# Refining a nanobody against a Sphingomonas CENP-V/GFA protein

The starting design is a nanobody (VHH) that sits with all three CDR loops against a CENP-V/GFA domain-containing protein from Sphingomonas. All structures and effects on binding described here are computed predictions, not laboratory measurements.

Target sequence: MSGLTASCACGAVTVTVPRRPDYINDCNCSLCTKLGTTWVYYAPDELIVDETGLDSFVRSDLAEAFLRTFRCAHCGCVTHWRLIRPYDPPRAGVNAQLFEPGVLDGIEVRLVDGRSW

Starting nanobody: QVQLQESGGGLVQAGGSLRLSCAASGRTSSLNTMGWFRKAPGKEREFVAAINLSRDRTYYADSVKGRFAFSRDNAKNTVYLQMNSLKPEDTAVYYCVAVSFPFGYTKYDDEYYYWGQGTQVTVSS

Modelled complex:
């Protein structure tokens, strides 16, 4: 019925999704560790977010970049990512840390060893 | 867009060997991960092995490490699973799996978009 909303710290950016996620992806790769992010996934068209004026970057430390990562231009919070290459299944990621406490309670956390992949 | 076809299943005595093949066709250049899952009666689907196609790096479930070896033939878009020292508990339908999006190492079957029809492996005592 109603969706869930993730917000950056200053409130300028919100990302709305249609339902509670099936799991939270907690990856130990260097970027996720340095950003302090965990991820929840949806189809790309399920993210409701105004991307106008957001900062973004593509990782320059990998031979092959797959994602564009967005962040609030005012407070710097990483909000979500989009694929920049055509992949199946198409997905987008939302930073799970931006949901208010309690919103994702009880959701399975999947520990992912991205460092070794 | 991608079709996976397994072959090489069959009946083998415990301690024996078998090699599974999985041929990929269609838009295979988009794939980043291929792998194998297995389903035994009364059990949930279980991760067996995966390969990171861009790094040519293989990963195995603990239950098969040292006995199974993953390899590939890029010219034929085919991956192989060499299964040695087979045990009755390896009896299952083996499914070739693939996905285009790399999520790092994952044992979760819902992260794989493409699935073959499966090939039966039966290990008799």
């Amino acid at each position: 019925m109603s969706g869930l909303t993730a917000s950056c710290a200053c409130g300028a950016v919100t990302v709305t999704v249609p339902r509670r996620p099936d799991y939270i992806n907690d990856c130990n790769c260097s970027l996720c560790t340095k950003l302090g992010t965990t991820w929840v996934y949806y189809a790309p068209d399920e993210l409701i977010v105004d991307e106008t004026g957001l900062d973004s970057f593509v990782r320059s430390d990998l031979a092959e970049a797959f994602l564009r990562t967005f962040r609030c231009a005012h407070c710097g919070c990483v909000t979500h990512w989009r694929l920049i290459r055509p992949y199946d299944p198409p997905r987008a990621g939302v930073n799970a840390q931006l949901f208010e406490p309690g919103v994702l309670d009880g959701i399975e956390v999947r520990l992912v060893d991205g460092r070794s992949w | 867009q991608v079709q996976l076809q397994e072959s090489g299943g069959g009946l083998v005595q415990a301690g024996g060997s078998l090699r599974l093949s999985c041929a990929a066709s269609g838009r295979t250049s988009s794939l980043n991960t291929m792998g194998w899952f297995r389903k035994a009666p009364g059990k949930e689907r279980e991760f067996v092995a995966a390969i990171n196609l861009s790094r040519d790096r293989t990963y195995y479930a603990d239950s098969v490490k040292g006995r199974f070896a993953f390899s590939r033939d890029n010219a034929k878009n085919t991956v192989y699973l060499q299964m040695n020292s087979l045990k009755p508990e390896d009896t299952a339908v083996y499914y070739c799996v693939a996905v285009s999006f790399p999520f790092g190492y994952t044992k979760y079957d819902d992260e794989y978009y493409y699935w073959g029809q499966g090939t039966q492996v039966t290990v008799s005592s």

Numbering is sequential along each chain, and residues belong to the nanobody unless assigned to the target.

CDR3 supplies most of the interface. F101 lies against a hydrophobic patch formed by target F66, L67, W81, L83 and Y87, while F103 meets target Y41 and R91. R27, S100, Y113 and Y114 gather around target D88, and T33, N52, R55, Y59 and Y105 surround the target's last residue, W117. D110 and E111 form salt bridges with target R110.

Each design is made from the best one so far, called the working design, and compared with it.

## Design 1: Y113F

Y113 in CDR3 rests against target D88 and P89, and Y113F removes only its hydroxyl. The replacement is predicted to impair binding and is set aside.

No reliable pose emerges, so the new contacts are unknown. The hydroxyl may suit the polar surroundings of target D88, although it makes no evident hydrogen bond to the target.

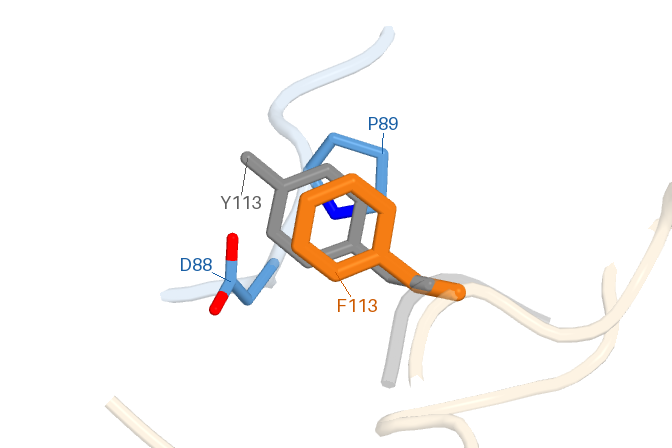
Y113F beside target D88 and P89, with the old side chain in gray, the new one in orange and target residues in blue. Here and below, any dashes link polar atoms that lie close in one sampled model; a bond that most other predictions lack is treated as absent in the text.

## Design 2: R55L+Y59W

Both replacements fall in CDR2. R55 hydrogen-bonds to the backbone of target W117, while Y59 lies against target S116 and W117 and bonds to both backbones. The pair ranks far lower, and neither is kept.

The variant cannot be placed with confidence. Leucine cannot supply arginine's hydrogen bond, and tryptophan may crowd the target's terminus, but the two effects cannot be separated.

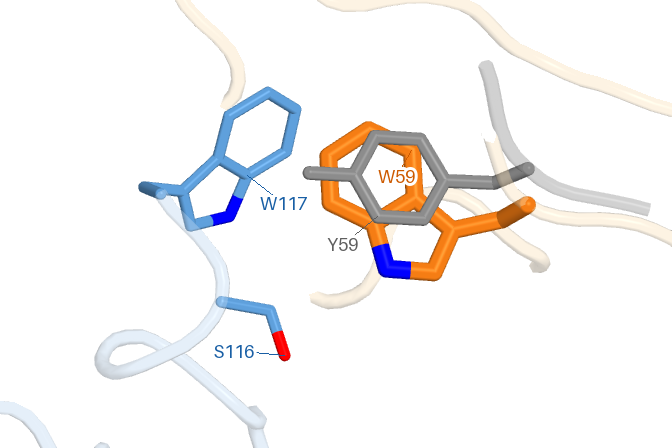
Y59W with target S116 and W117.

## Design 3: F101Y+Y108N

F101 occupies the target's hydrophobic patch, and Y108 leans on target R110. Replacing both is predicted to be deleterious, so the starting design stays.

The resulting pose is uncertain. Burying a hydroxyl among nonpolar side chains could be costly, as could losing the ring beside the target's arginine.

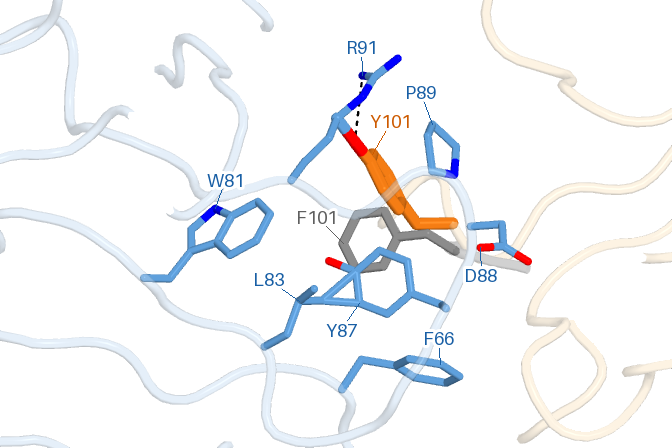
F101Y among target F66, W81, L83, Y87, D88, P89 and R91.

## Design 4: S100N+P102Y+Y105W

In CDR3, S100 touches target Y87 and D88 and hydrogen-bonds to the latter's backbone through both its side chain and its main chain. P102 contacts target F66, and Y105 contacts target W117. The combination is predicted to be neutral and is not adopted.

N100 keeps the packing and the side-chain bond but loses the main-chain bond. Y102 lies against target W117, as does W105, which adds a backbone hydrogen bond with target D113. F103 trades target Y41 for L67 and W81. These gains and losses may roughly cancel.

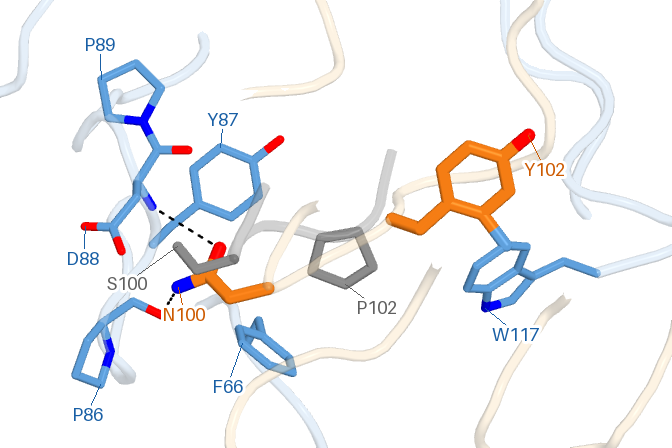
S100N and P102Y with target F66, P86, Y87, D88, P89 and W117.

## Design 5: S30A+S100G+Y105W

S30 in CDR1 only grazes target Y87, S100 bonds to target D88, and Y105 rests on target W117. This combination comes out ahead in the prediction and becomes the working design.

A30 settles against target Y87 and D88, and both A30 and G100 make main-chain hydrogen bonds with that aspartate. W105 stays on target W117. N32 reaches target Y87 and F103 reaches target W81, while P102 leaves target F66 and Y113 loses its packing against target D88. Smaller side chains may let two loops approach the target's backbone more closely, although no single replacement can take the credit.

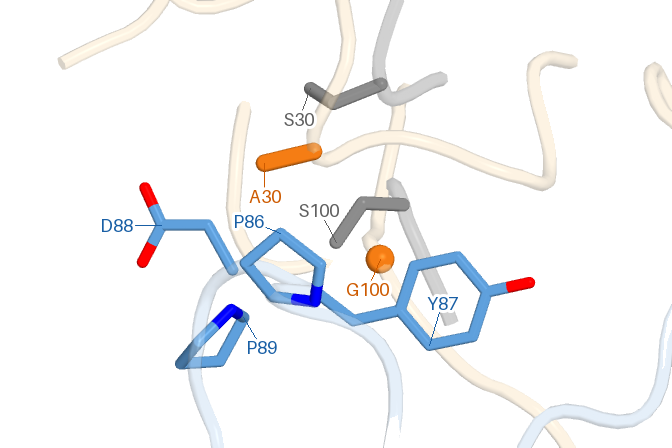
S100G and S30A beside target P86, Y87, D88 and P89.

## Design 6: Y59G

Y59G removes the CDR2 side chain that packs against and hydrogen-bonds to target S116 and W117. It is predicted to improve binding and is carried forward.

G59 has only a glancing contact with target W117. Elsewhere, R27 now shows both a salt bridge with target D88 and a hydrogen bond to the backbone of target P86, and F101 exchanges target Y87 for Y41. The local contacts do not explain the gain; perhaps removing the ring lets the whole nanobody sit more comfortably.

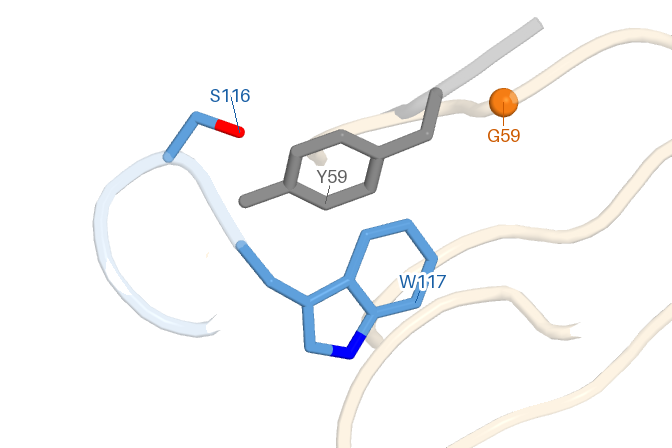
Y59G with target S116 and W117.

## Design 7: R55F+G104N+E111R

R55 bonds to the backbone of target W117, a residue that G104 just brushes. E111 lies against target Y23 and pairs with target R110. Together the replacements are predicted to be severely damaging, and they are discarded.

There is no dependable pose to inspect. Plausible causes include a lost hydrogen bond at 55, crowding at 104 and a positive charge facing target R110.

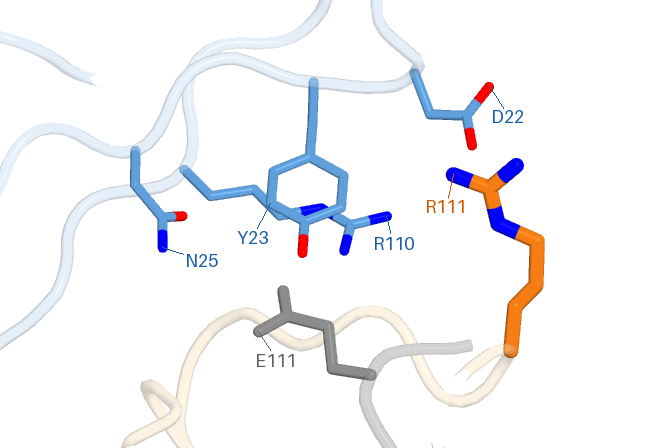
E111R near target D22, Y23, N25 and R110, with the variant laid onto the earlier design's pose.

## Design 8: F103W

In the working design, F103 of CDR3 contacts target F66. Enlarging it to tryptophan is predicted to impair binding greatly, so phenylalanine stays.

W103 touches target F66 and W81, and F101 gains target L83, P89 and P90. However, R27 loses its bond to target P86, and A30 loses both its packing on target Y87 and its backbone bond with target D88. The larger ring appears to gain hydrophobic contact at the expense of CDR1's fit.

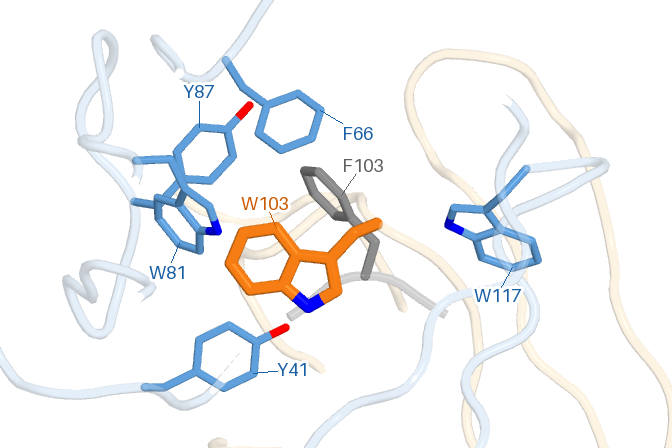
F103W among target Y41, F66, W81, Y87 and W117.

## Design 9: A30I+G104A

A30 sits against target Y87 and D88, sharing a backbone bond with the latter, while G104 scarcely reaches target W117. With both enlarged, the design falls far behind in the prediction and is dropped.

A104 now rests on target W117 and F101 gains target L83, but I30 only skims target D88. R27 loses its hydrogen bond and salt bridge, and N32 leaves target Y87. Branched isoleucine may push CDR1 away, though alanine could also distort CDR3.

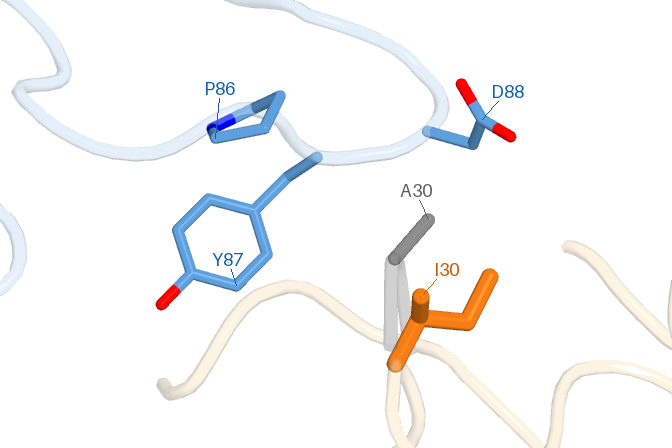
A30I beside target P86, Y87 and D88.

## Design 10: G104D+Y113N

G104 lies at the edge of contact with target W117, and Y113 covers target D88 and P89. This pair ranks much lower, leaving the working design unchanged.

D104 makes only marginal contact with target G114 and W117. N113 hydrogen-bonds to target D88 and still touches P89, and F101 gains target R91. Meanwhile, R27 loses both polar contacts and N52 no longer packs against target W117. An unpaired charge, reduced loop flexibility or the missing ring could each contribute.

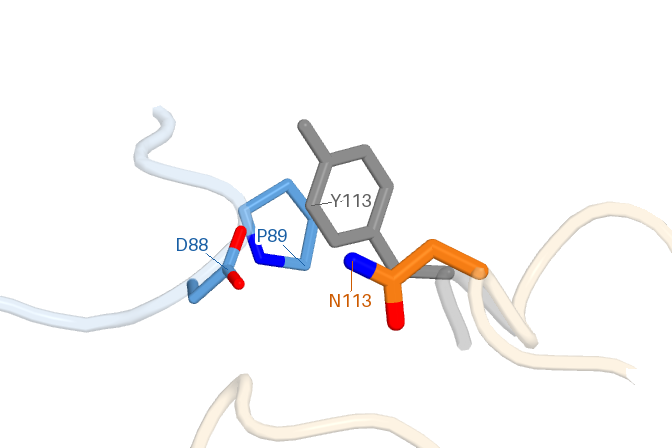
Y113N with target D88 and P89.

## Design 11: E111R

E111 touches target Y23 and forms a salt bridge with target R110. Reversing its charge, with no other change, is predicted to be strongly deleterious, and glutamate is retained.

R111 stays against target Y23 and hydrogen-bonds to it and to target N25. The salt bridge is gone, however, as is R27's bond to target P86. The new bonds apparently cannot compensate for placing like charges together, which may also account for part of design 7's result.

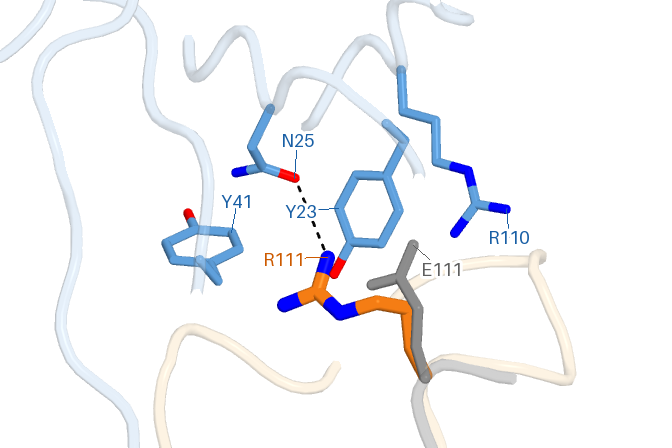
E111R with target Y23, N25, Y41 and R110.

## Design 12: P102N+D109E

Neither P102 nor D109, both in CDR3, has a consistent target contact in the working design. Replacing them is predicted to be advantageous, and both changes are carried forward.

N102 only brushes target W117, and E109 still has no regular partner. Nearby, F101 gains target L67 and L83, and F103 gains target C27. The effect therefore seems indirect. Releasing proline's backbone constraint may help seat the flanking rings, but a contribution from D109E cannot be excluded.

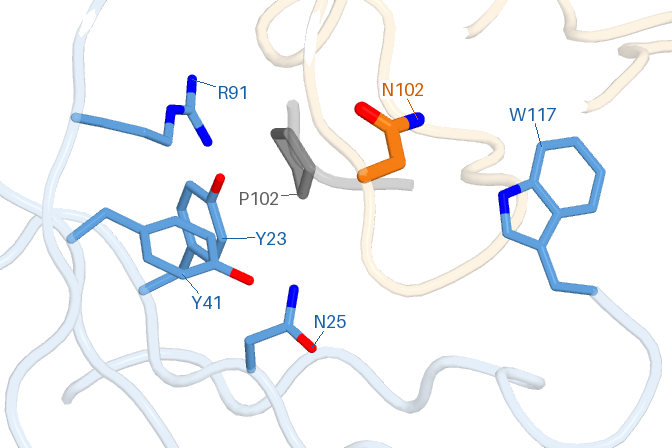
P102N with target Y23, N25, Y41, R91 and W117.

## Design 13: A30H

A30 packs against target Y87 and D88 and bonds to the latter's backbone. Histidine here ranks lower, so alanine remains.

H30 preserves these contacts, reaches target P86 and adds a hydrogen bond to target D88. F101 also gains target Y87, and W105 gains packing and a backbone bond with target D113. Yet R27 loses its bond to target P86, and T33 leaves target W117. The added bulk may disturb the neighbors' fit enough to outweigh the extra contacts.

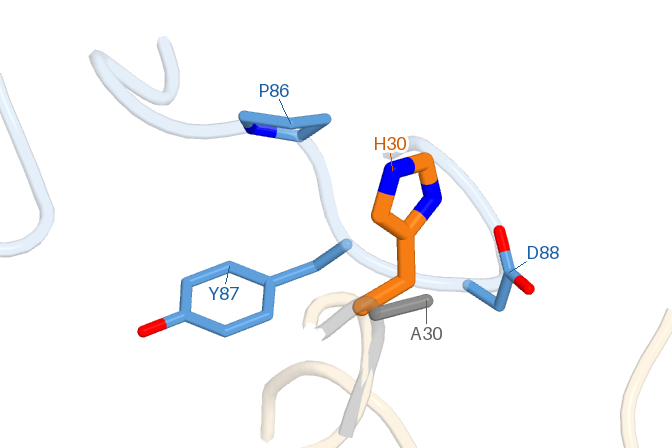
A30H beside target P86, Y87 and D88.

## Design 14: R55Y+G100K

R55 lies against target W117 and bonds to its backbone, while G100 shares a main-chain hydrogen bond with target D88. The pair is predicted to be highly damaging and is not kept.

The prediction settles on no convincing pose. Lysine might seem a natural partner for target D88, but it may be too long for so close an approach. Losing arginine at the target's terminus could equally be responsible.

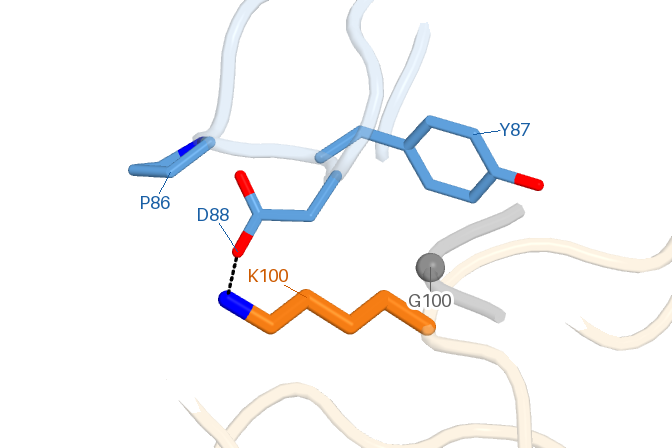
G100K beside target P86, Y87 and D88.

## Design 15: R27W+L31Y

In CDR1, R27 pairs with target D88 and bonds to the backbone of target P86, while L31 lightly touches target Y87. The design comes out far behind in the prediction and is set aside.

Neither new ring finds a stable target contact. A30 also loses its hold on target Y87 and D88, although F101 gains that tyrosine. Removing the arginine probably loosens CDR1, though L31Y may share responsibility.

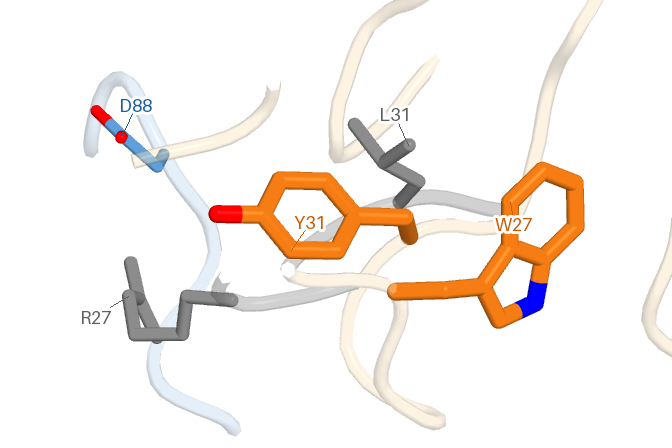
R27W and L31Y near target D88, with the old binder laid onto the new pose.

## The resulting nanobody

The best overall is design 12, which carries S30A+Y59G+S100G+P102N+Y105W+D109E. It ranks far higher than the starting design, and its interface is predicted with confidence.

Final sequence: QVQLQESGGGLVQAGGSLRLSCAASGRTSALNTMGWFRKAPGKEREFVAAINLSRDRTGYADSVKGRFAFSRDNAKNTVYLQMNSLKPEDTAVYYCVAVGFNFGWTKYEDEYYYWGQGTQVTVSS

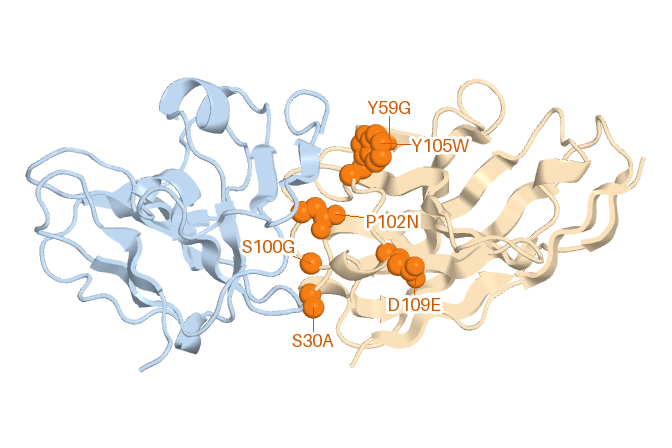
The whole final complex, with the target in pale blue, the nanobody in pale orange and side chains that differ from the start as orange spheres.

## What this target wants from a binder

The predictions favor phenylalanines at the hydrophobic center: F101 against target F66, L67, W81 and L83, and F103 against target C27, W39, Y41, L67 and W81. Around target D88, they favor small residues that bond through their backbones, A30 and G100, supported by positively charged R27 and the rings of Y113 and Y114.

Target R110 is best matched by acidic D110 and E111, with Y108 alongside. Target W117 is enclosed by T33, N52, R55, R57 and W105, with the two arginines bonding to the backbone at the target's terminus. Glycine is preferred to tyrosine at 59, and N102 with E109 is favored as a pair.

The predictions argue most directly against tryptophan at 103, arginine at 111, histidine at 30 and phenylalanine at 113. Replacing R27, R55 or G104 also looks risky, though that evidence comes only from combinations. An added contact is seldom predicted to help when it loosens CDR1's hold on target P86 to D88.